# Shaping a minibinder against a transhydrogenase alpha subunit

A phenylalanine ends the target chain, the last residue of an exposed strand that also carries a tryptophan. The target is the NAD/NADP transhydrogenase alpha subunit, or possibly one domain of it, and the binder has 80 residues.

Target sequence: MPAVNFKLRWPDGQEMSGYSPSTIIYEHLCAGSSYALEDFILRAENALNAASERVKDVKGFYCSSAMDTLSALRYHARGFEGGQVQILDMQTAHAGQVNSGWSSF

Starting binder: GITLRITFDEEENTYILQIRHRGRLLTIRAEADDDDDNFVAFEISRRGREEVLDFPANADSELMERHQRRIARILRRILQ

A model of the two together, with the target as the first chain:
């Protein structure tokens, strides 16, 4: 089940990265397109909820990284009254082998 | 705070999440899924509740740090 990494630009020009655990997000957002803020949030909600439901159907758990992305998008959107959100890039991610050093939080 | 590391054991095809919290080390293992999955899922049980700590297998460094921070927040809640 391929994931999608995407990048967007908020109305103030700030960029943000997001993660979807399913390619369903391509049915809702297009790379290069711009959306009114409210329309973008509705599309993102639909896409990330559908992606999380697909993970639940396939793996038996709700994907927390999809819900984290949605929460981050909703939180950041509260800072704007309107404007356009541009999708800068969308890339299907394939399985890799994660390795990290120790990180403190 | 929480200190964590994710490594991969190639011989067992398994991801390993190591967590240091309050001087203790916790290790959680998750078998890699070769069937087109692009994330790793660590299962941890607390207070009769199962939590899944999912992690992107192939994200850029900004996304990786954000997800590690998210996992740390969940672990603080779980390991209180």
């Amino acid at each position: 089940m391929p994931a999608v990494n995407f990048k967007l630009r908020w109305p103030d020009g700030q960029e943000m990265s997001g993660y979807s655990p399913s390619t369903i997000i391509y049915e809702h957002l297009c790379a290069g397109s711009s959306y009114a803020l409210e329309d973008f949030i509705l599309r993102a909600e639909n896409a990330l909820n559908a992606a999380s439901e697909r993970v639940k159907d396939v793996k038996g758990f709700y994907c927390s990284s999809a819900m984290d992305t949605l929460s981050a998008l909703r939180y950041h959107a509260r800072g704007f009254e309107g404007g356009q959100v541009q999708i800068l890039d969308m890339q299907t991610a394939h399985a890799g082998q994660v390795n990290s050093g120790w990180s403190s939080f | 705070g929480i200190t964590l590391r994710i490594t991969f054991d190639e011989e067992e095809n398994t991801y390993i999440l190591q967590i240091r919290h309050r001087g203790r080390l916790l290790t959680i293992r998750a078998e890699a899924d070769d069937d087109d999955d692009n994330f790793v899922a660590f299962e941890i049980s607390r207070r009769g509740r199962e939590e899944v700590l999912d992690f992107p297998a192939n994200a850029d460094s900004e996304l990786m740090e954000r997800h590690q921070r998210r996992i740390a927040r969940i672990l603080r809640r779980i390991l209180q």

The binder's first strand pairs with the target's tail, from S100 to F105. Its later strands and loops meet target F61 and its neighbors, while its helix reaches target S17, D68 and F105. All structures here are computer models, and their effects on binding are predicted rather than measured. Each trial alters the current lead, initially the starting binder.

## The helix and central sheet

Trial 1 is D36S/A41F/H67R. Binder D36 rests against target M1, A41 against target F61, and H67 against target S65. It seems from the models that this combination is favorable to binding, and it becomes the current lead. S36 makes a backbone hydrogen bond with M1, F41 reaches target K59 as well as F61, and R67 lies along target S64 and S65 to form a salt bridge with target D68. A longer, positively charged side chain plausibly suits that acidic spot, though the three substitutions share the credit.

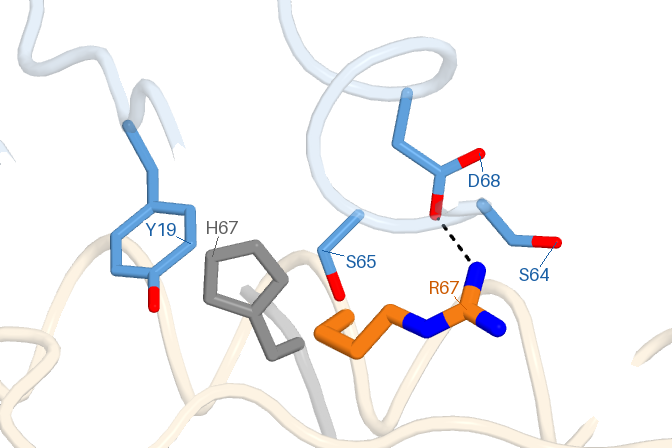
H67R beside target Y19, S64, S65 and D68, with the old side chain gray, the new one orange and target residues blue. Here and below, any dashes link polar atoms that lie close in one sampled model; the description keeps to bonds found in a majority of the models.

Trial 2, S36I/R67T, revisits the binder serine bonded to target M1 and the arginine paired with target D68. The predicted outcome for engagement of the target is a large loss. The model cannot place the variant reliably, so there are no new contacts to read. Threonine is short and uncharged, making the missing salt bridge a reasonable suspect.

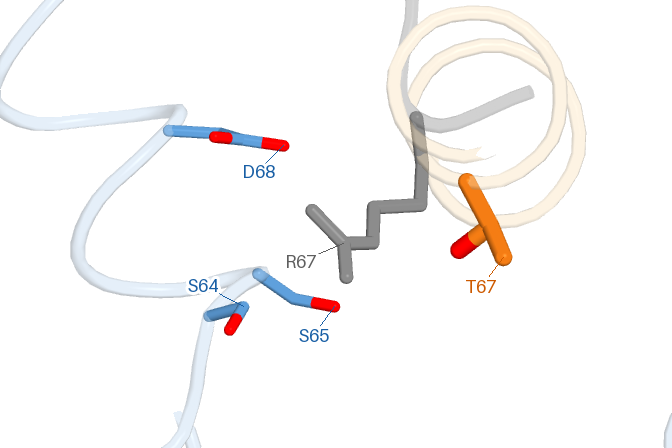
R67T near target S64, S65 and D68, with the variant laid onto the earlier design's pose.

## The first strand and its partners

Trial 3 is R5K/R66E. Binder R5 lies over target G101 and W102, while R66 hydrogen bonds to the backbone of target S17 and touches A72. Carrying this pair, the design is predicted to be a much weaker binder than the current lead. No dependable complex emerges. Lysine lacks arginine's flat guanidinium group, which stacks well on tryptophan, and glutamate puts negative charge near target D68. Either could matter.

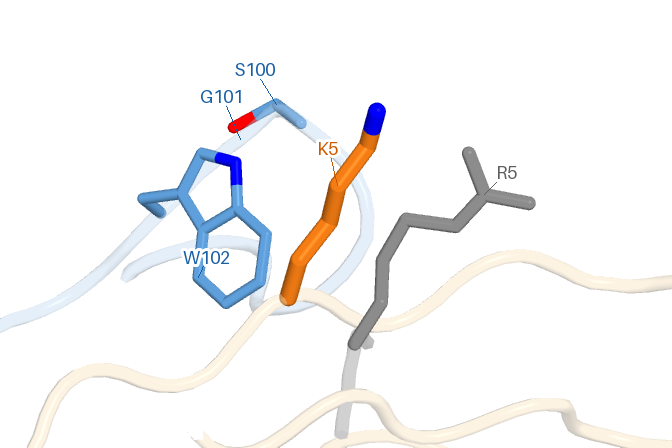
R5K beside target S100, G101 and W102.

Trial 4 is T3L/R76Y. Binder T3 touches target W102 and hydrogen bonds to S104, and R76 bonds to the backbone of target F105. Introduced into this binder, the pair is a major setback for predicted binding, and its placement is uncertain. Arginine may suit the end of the target chain, where a free carboxylate would favor a positive partner, but the effect of T3L cannot be separated out.

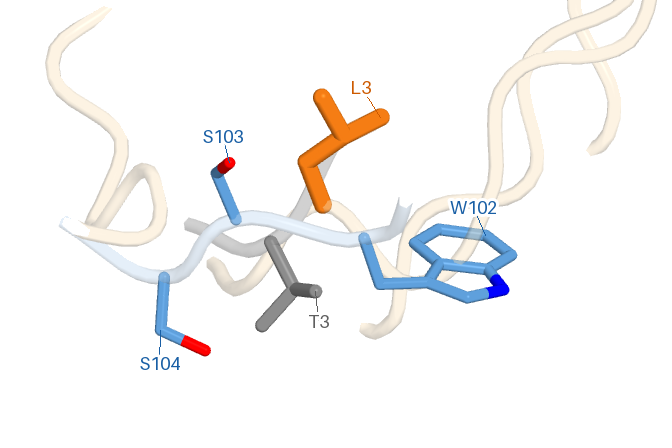
T3L near target W102, S103 and S104, with the variant laid onto the earlier design's pose.

Trial 5 is F8I/Q18L/P56L. Binder F8 touches target Q97 and makes a backbone hydrogen bond to N99, Q18 leans on target W102, and P56 meets target Y19. These substitutions appear strongly unfavorable to modelled binding, leaving no trustworthy arrangement. All the new side chains are hydrophobic, so greasiness alone seems insufficient. Losing proline's rigidity may also loosen its loop.

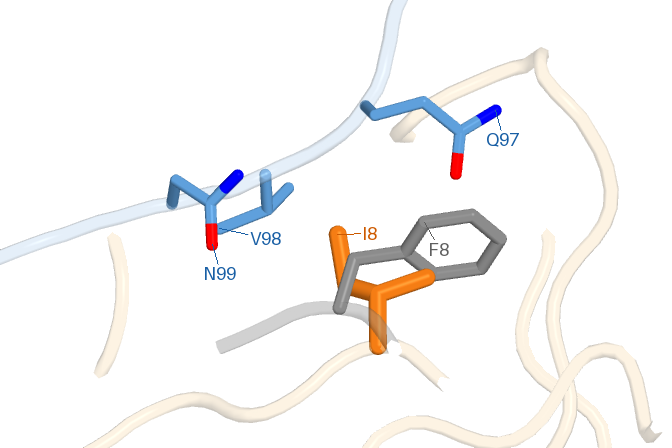
F8I near target Q97, V98 and N99, with the variant laid onto the earlier design's pose.

## Around the target's paired serines

Trial 6 is L4F/F41W/D54P. Binder L4 pairs its backbone with target S103 and touches F105, F41 contacts target K59 and F61, and D54 hydrogen bonds to the side chains and backbone of target S64 and S65. The computed outcome is a steep loss of binding, with no settled position on the target. Proline cannot reproduce the aspartate's bonds and tends to disrupt strands, while the larger rings may crowd their neighbors.

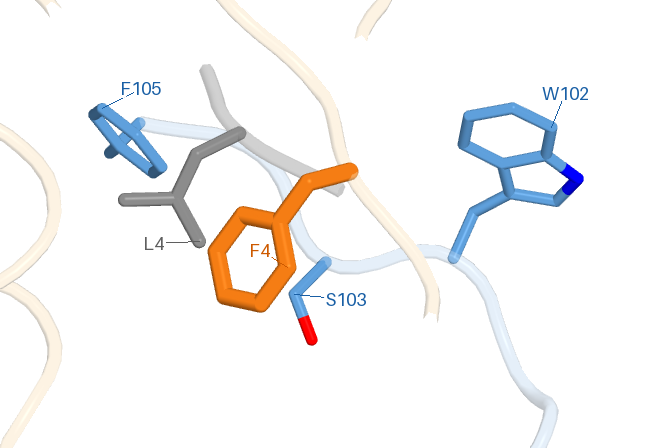
L4F beside target W102, S103 and F105.

Trial 7 is T7I/D54S/D60Y. Binder T7 only grazes target V98 to S100, D54 holds the two target serines, and D60 hydrogen bonds to target S17. With these substitutions, the design is expected to bind far more weakly than the current lead. Its docking is unresolved. Serine can hydrogen bond, but probably lacks the reach and charge to gather several donors as a carboxylate does.

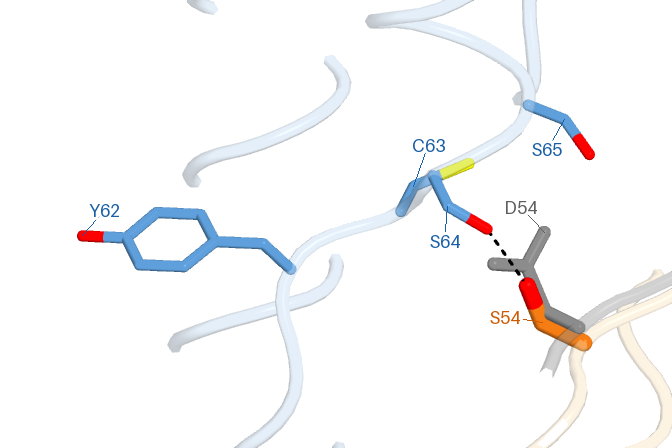
D54S beside target Y62, C63, S64 and S65.

Trial 8 is I2L/P56D. Binder I2 pairs through its backbone with target F105, and P56 sits against target Y19. In this binder, the pair is a severe setback for predicted binding, and the model finds no convincing fit. Leucine should still allow backbone pairing, so suspicion leans toward replacing a rigid, nonpolar ring with a charge beside the tyrosine.

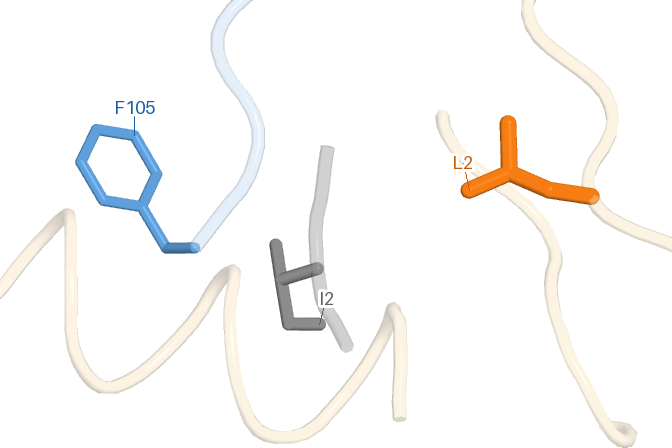
I2L near target F105, with the variant laid onto the earlier design's pose.

Trial 9 is D35N/D54E/D60E. Binder D35 has no persistent partner, whereas D54 bonds to target S64 and S65, and D60 to target S17. Mild as they look, these substitutions seem highly unfavorable to predicted binding. No reliable interface forms in the model. Both glutamates keep their charge but add a carbon, suggesting that the exact placement of a carboxylate matters.

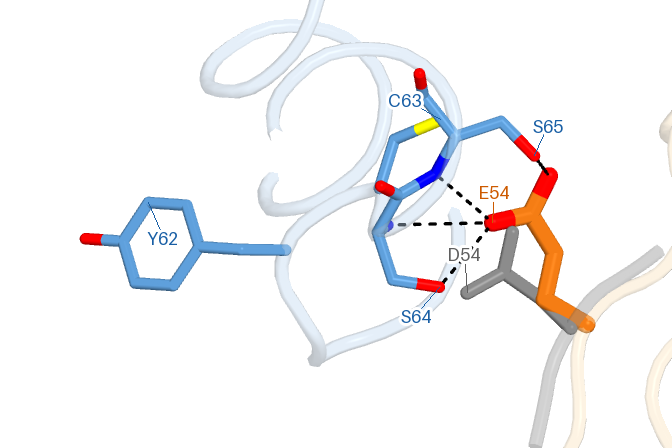
D54E beside target Y62, C63, S64 and S65.

Trial 10 is I2E/P56A/R69M. Binder I2 and R69 both meet target F105, and P56 touches target Y19. The result for modelled engagement is a large loss, with the binder's position left in doubt. Every replacement of P56 has now fared badly, consistent with a need for its ring, although each came with other substitutions.

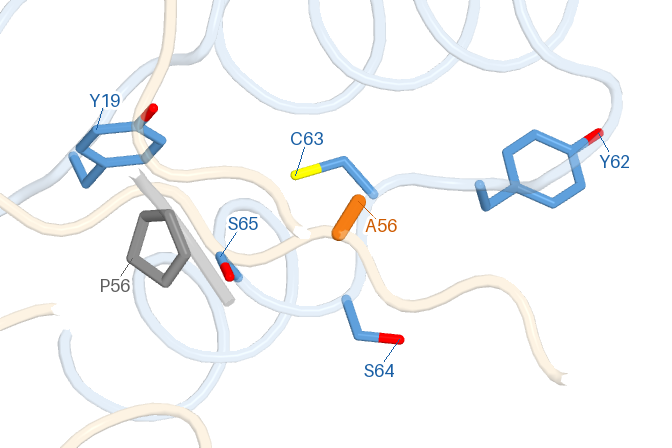
P56A near target Y19 and Y62 to S65, with the variant laid onto the earlier design's pose.

## The target's tail and the loop before it

Trial 11 is T3M/N38D/Q68L. Binder T3 touches target W102 and bonds to S104. Binder N38 bonds to target M1, Y19 and A95 and touches A3, while Q68 bonds to target S100 and S103 and touches F105. Carrying these substitutions, the design is predicted to be a much stronger binder, and it becomes the current lead.

M3 now lies against target W102 and S104, L68 against F105, and D38 against A95. The old hydrogen bonds disappear, while binder F55 gains contact with target V98 and binder N58 with target G96. Nonpolar side chains may cover the aromatic tail better, though no single substitution is isolated. Since M3 also gives up the bond to S104, that loss alone is unlikely to explain trial 4.

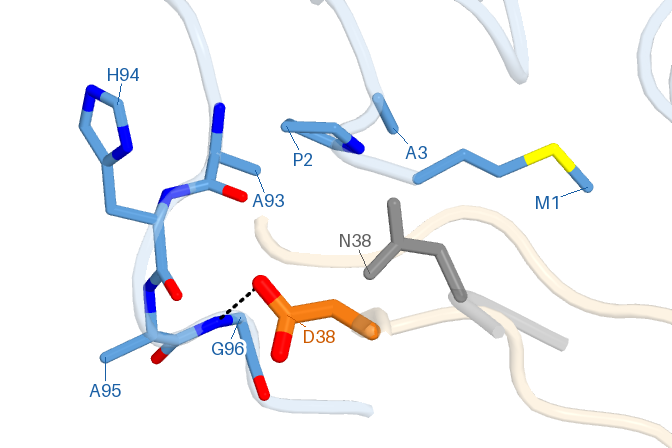
N38D beside target M1 to A3 and A93 to G96.

Trial 12 is A57L/E62T. Binder A57 nestles against target G96 and makes a backbone hydrogen bond to target N5, while E62 touches target M16 and bonds to the S17 backbone. Introduced together, they are a large setback for computed binding, and no credible complex results. Leucine may be too big for the alanine's space, and threonine too short to reach S17.

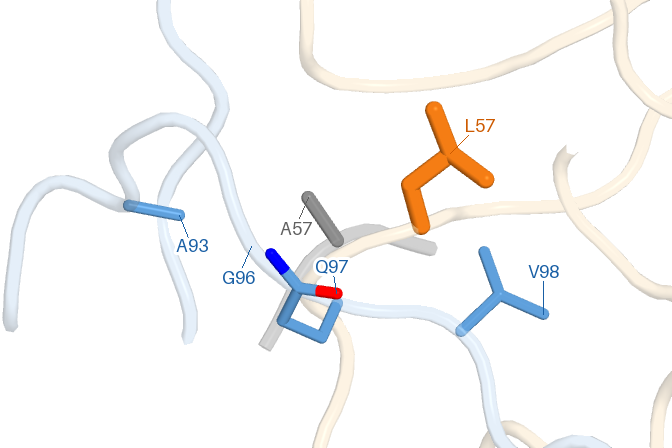
A57L beside target A93, G96, Q97 and V98.

## The target's S17 strand and F61 patch

Trial 13 is D60P/L63Y/R66Y. Binder D60 and R66 both bond to target S17, R66 also touches target A72, and L63 covers target G18 and Y19. The trio appears very unfavorable to predicted binding. P60 touches target N5, Y63 keeps Y19 and bonds to target S65 and T69, and Y66 bonds to the target D68 backbone. However, both residues' bonds to S17 are gone, and binder F39 loses target F61 and C63. The new contacts probably come at the cost of a better overall fit.

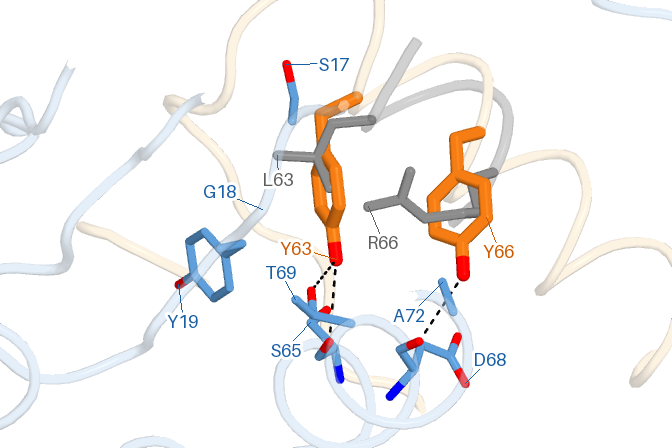
L63Y and R66Y among target S17, G18, Y19, S65, D68, T69 and A72.

Trial 14 is F39L/F41H. Binder F39 contacts target P21, V55, K59, F61 and C63, and F41 touches F61. The predicted outcome for engagement is an improvement, and this variant becomes the current lead. L39 exchanges P21 for Y19 while keeping the other partners, and H41 stays against F61. Binder D54 gains contact with target F61 and S64, and binder E62 adds a bond to target S17, although binder D37 loses a salt bridge to target K59. Smaller side chains may let the surfaces settle closer.

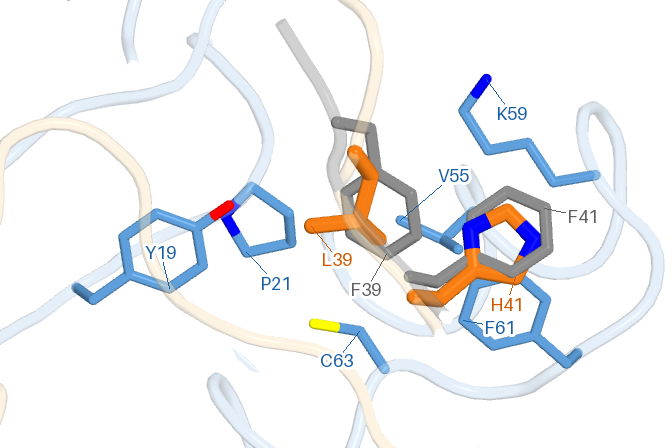
F39L and F41H beside target Y19, P21, V55, K59, F61 and C63.

## The binder's loops and helix

Trial 15 is D37Q/L68F. Binder D37 touches target M1 and bonds to its backbone, and L68 rests on target F105. With this pair, the design is expected to bind much more weakly than the current lead. Q37 moves to target A95 and G96, and F68 touches target S100 as well as F105. Meanwhile, binder A57 loses its bond to target N5, and binder N58 loses G96 and its backbone pairing with Q97. The rearrangement seems to unseat this loop, though either substitution could be responsible.

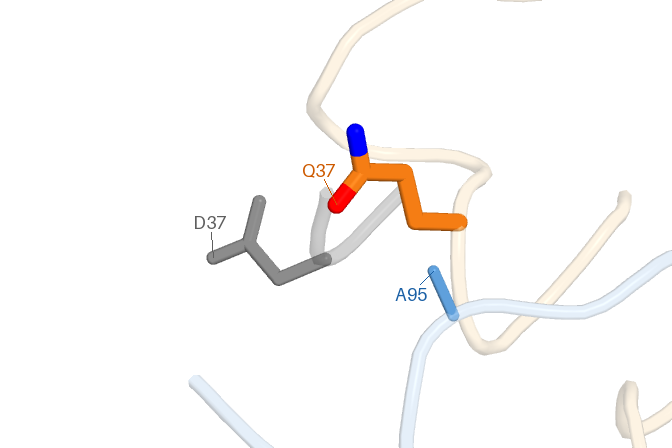
D37Q near target A95, with the old binder laid onto the new pose.

Trial 16 is N58G/L63V. Binder N58 bonds to target N5 and Q97 and touches G96, while L63 covers target G18 and Y19. These substitutions are a setback for predicted binding. G58 keeps only the backbone bond to N5, and V63 adds target S17 to its contacts. Binder I6 also loses its bonds to target S100. A flexible glycine may hold the target's tail less securely, weakening the strand pairing nearby.

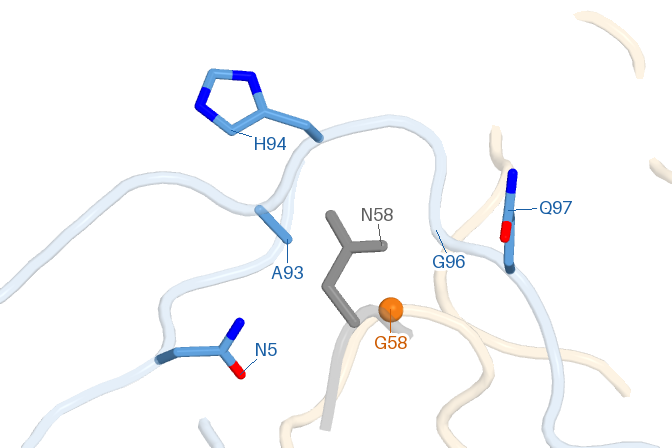
N58G beside target N5, A93, H94, G96 and Q97.

## What the target wants

The best design comes from trial 14 and carries T3M/D36S/N38D/F39L/A41H/H67R/Q68L. Its modelled interface is confident, and its predicted binding is far better than that of the starting binder.

Final binder: GIMLRITFDEEENTYILQIRHRGRLLTIRAEADDDSDDLVHFEISRRGREEVLDFPANADSELMERRLRRIARILRRILQ

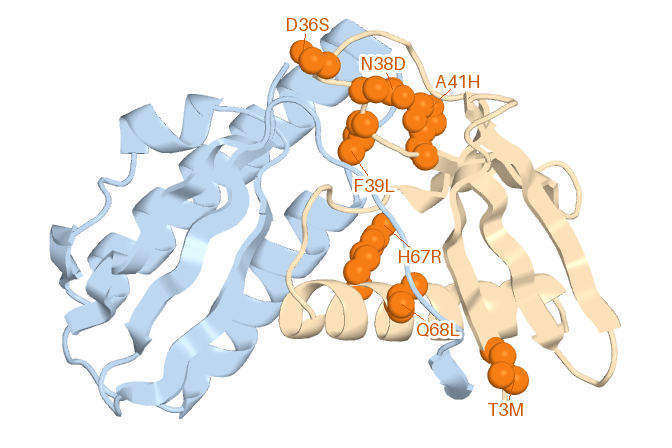
The whole final complex, with the target pale blue, the binder pale orange and side chains that differ from the start as orange spheres.

The predictions favor backbone pairing from binder I2, L4 and I6 to the target's tail, with nonpolar M3 and L68 covering target W102 and F105. Binder R5 lies on the tryptophan, and R76 bonds to the chain's end. At target F61, they favor moderately sized side chains, as in binder L39 and H41.

The polar contacts appear to need precise reach: aspartate at binder 54 for target S64 and S65, arginine at 67 for target D68, and binder D60, E62 and R66 around target S17. Between these regions, the models favor a loop with rigid P56, small A57 and hydrogen-bonding N58.

The predictions discourage replacing binder D54 or P56, giving up the bonds to target S17, and adding bulk at binder 57, 63 or 68. Because every trial combines substitutions, these preferences remain inferences about individual positions.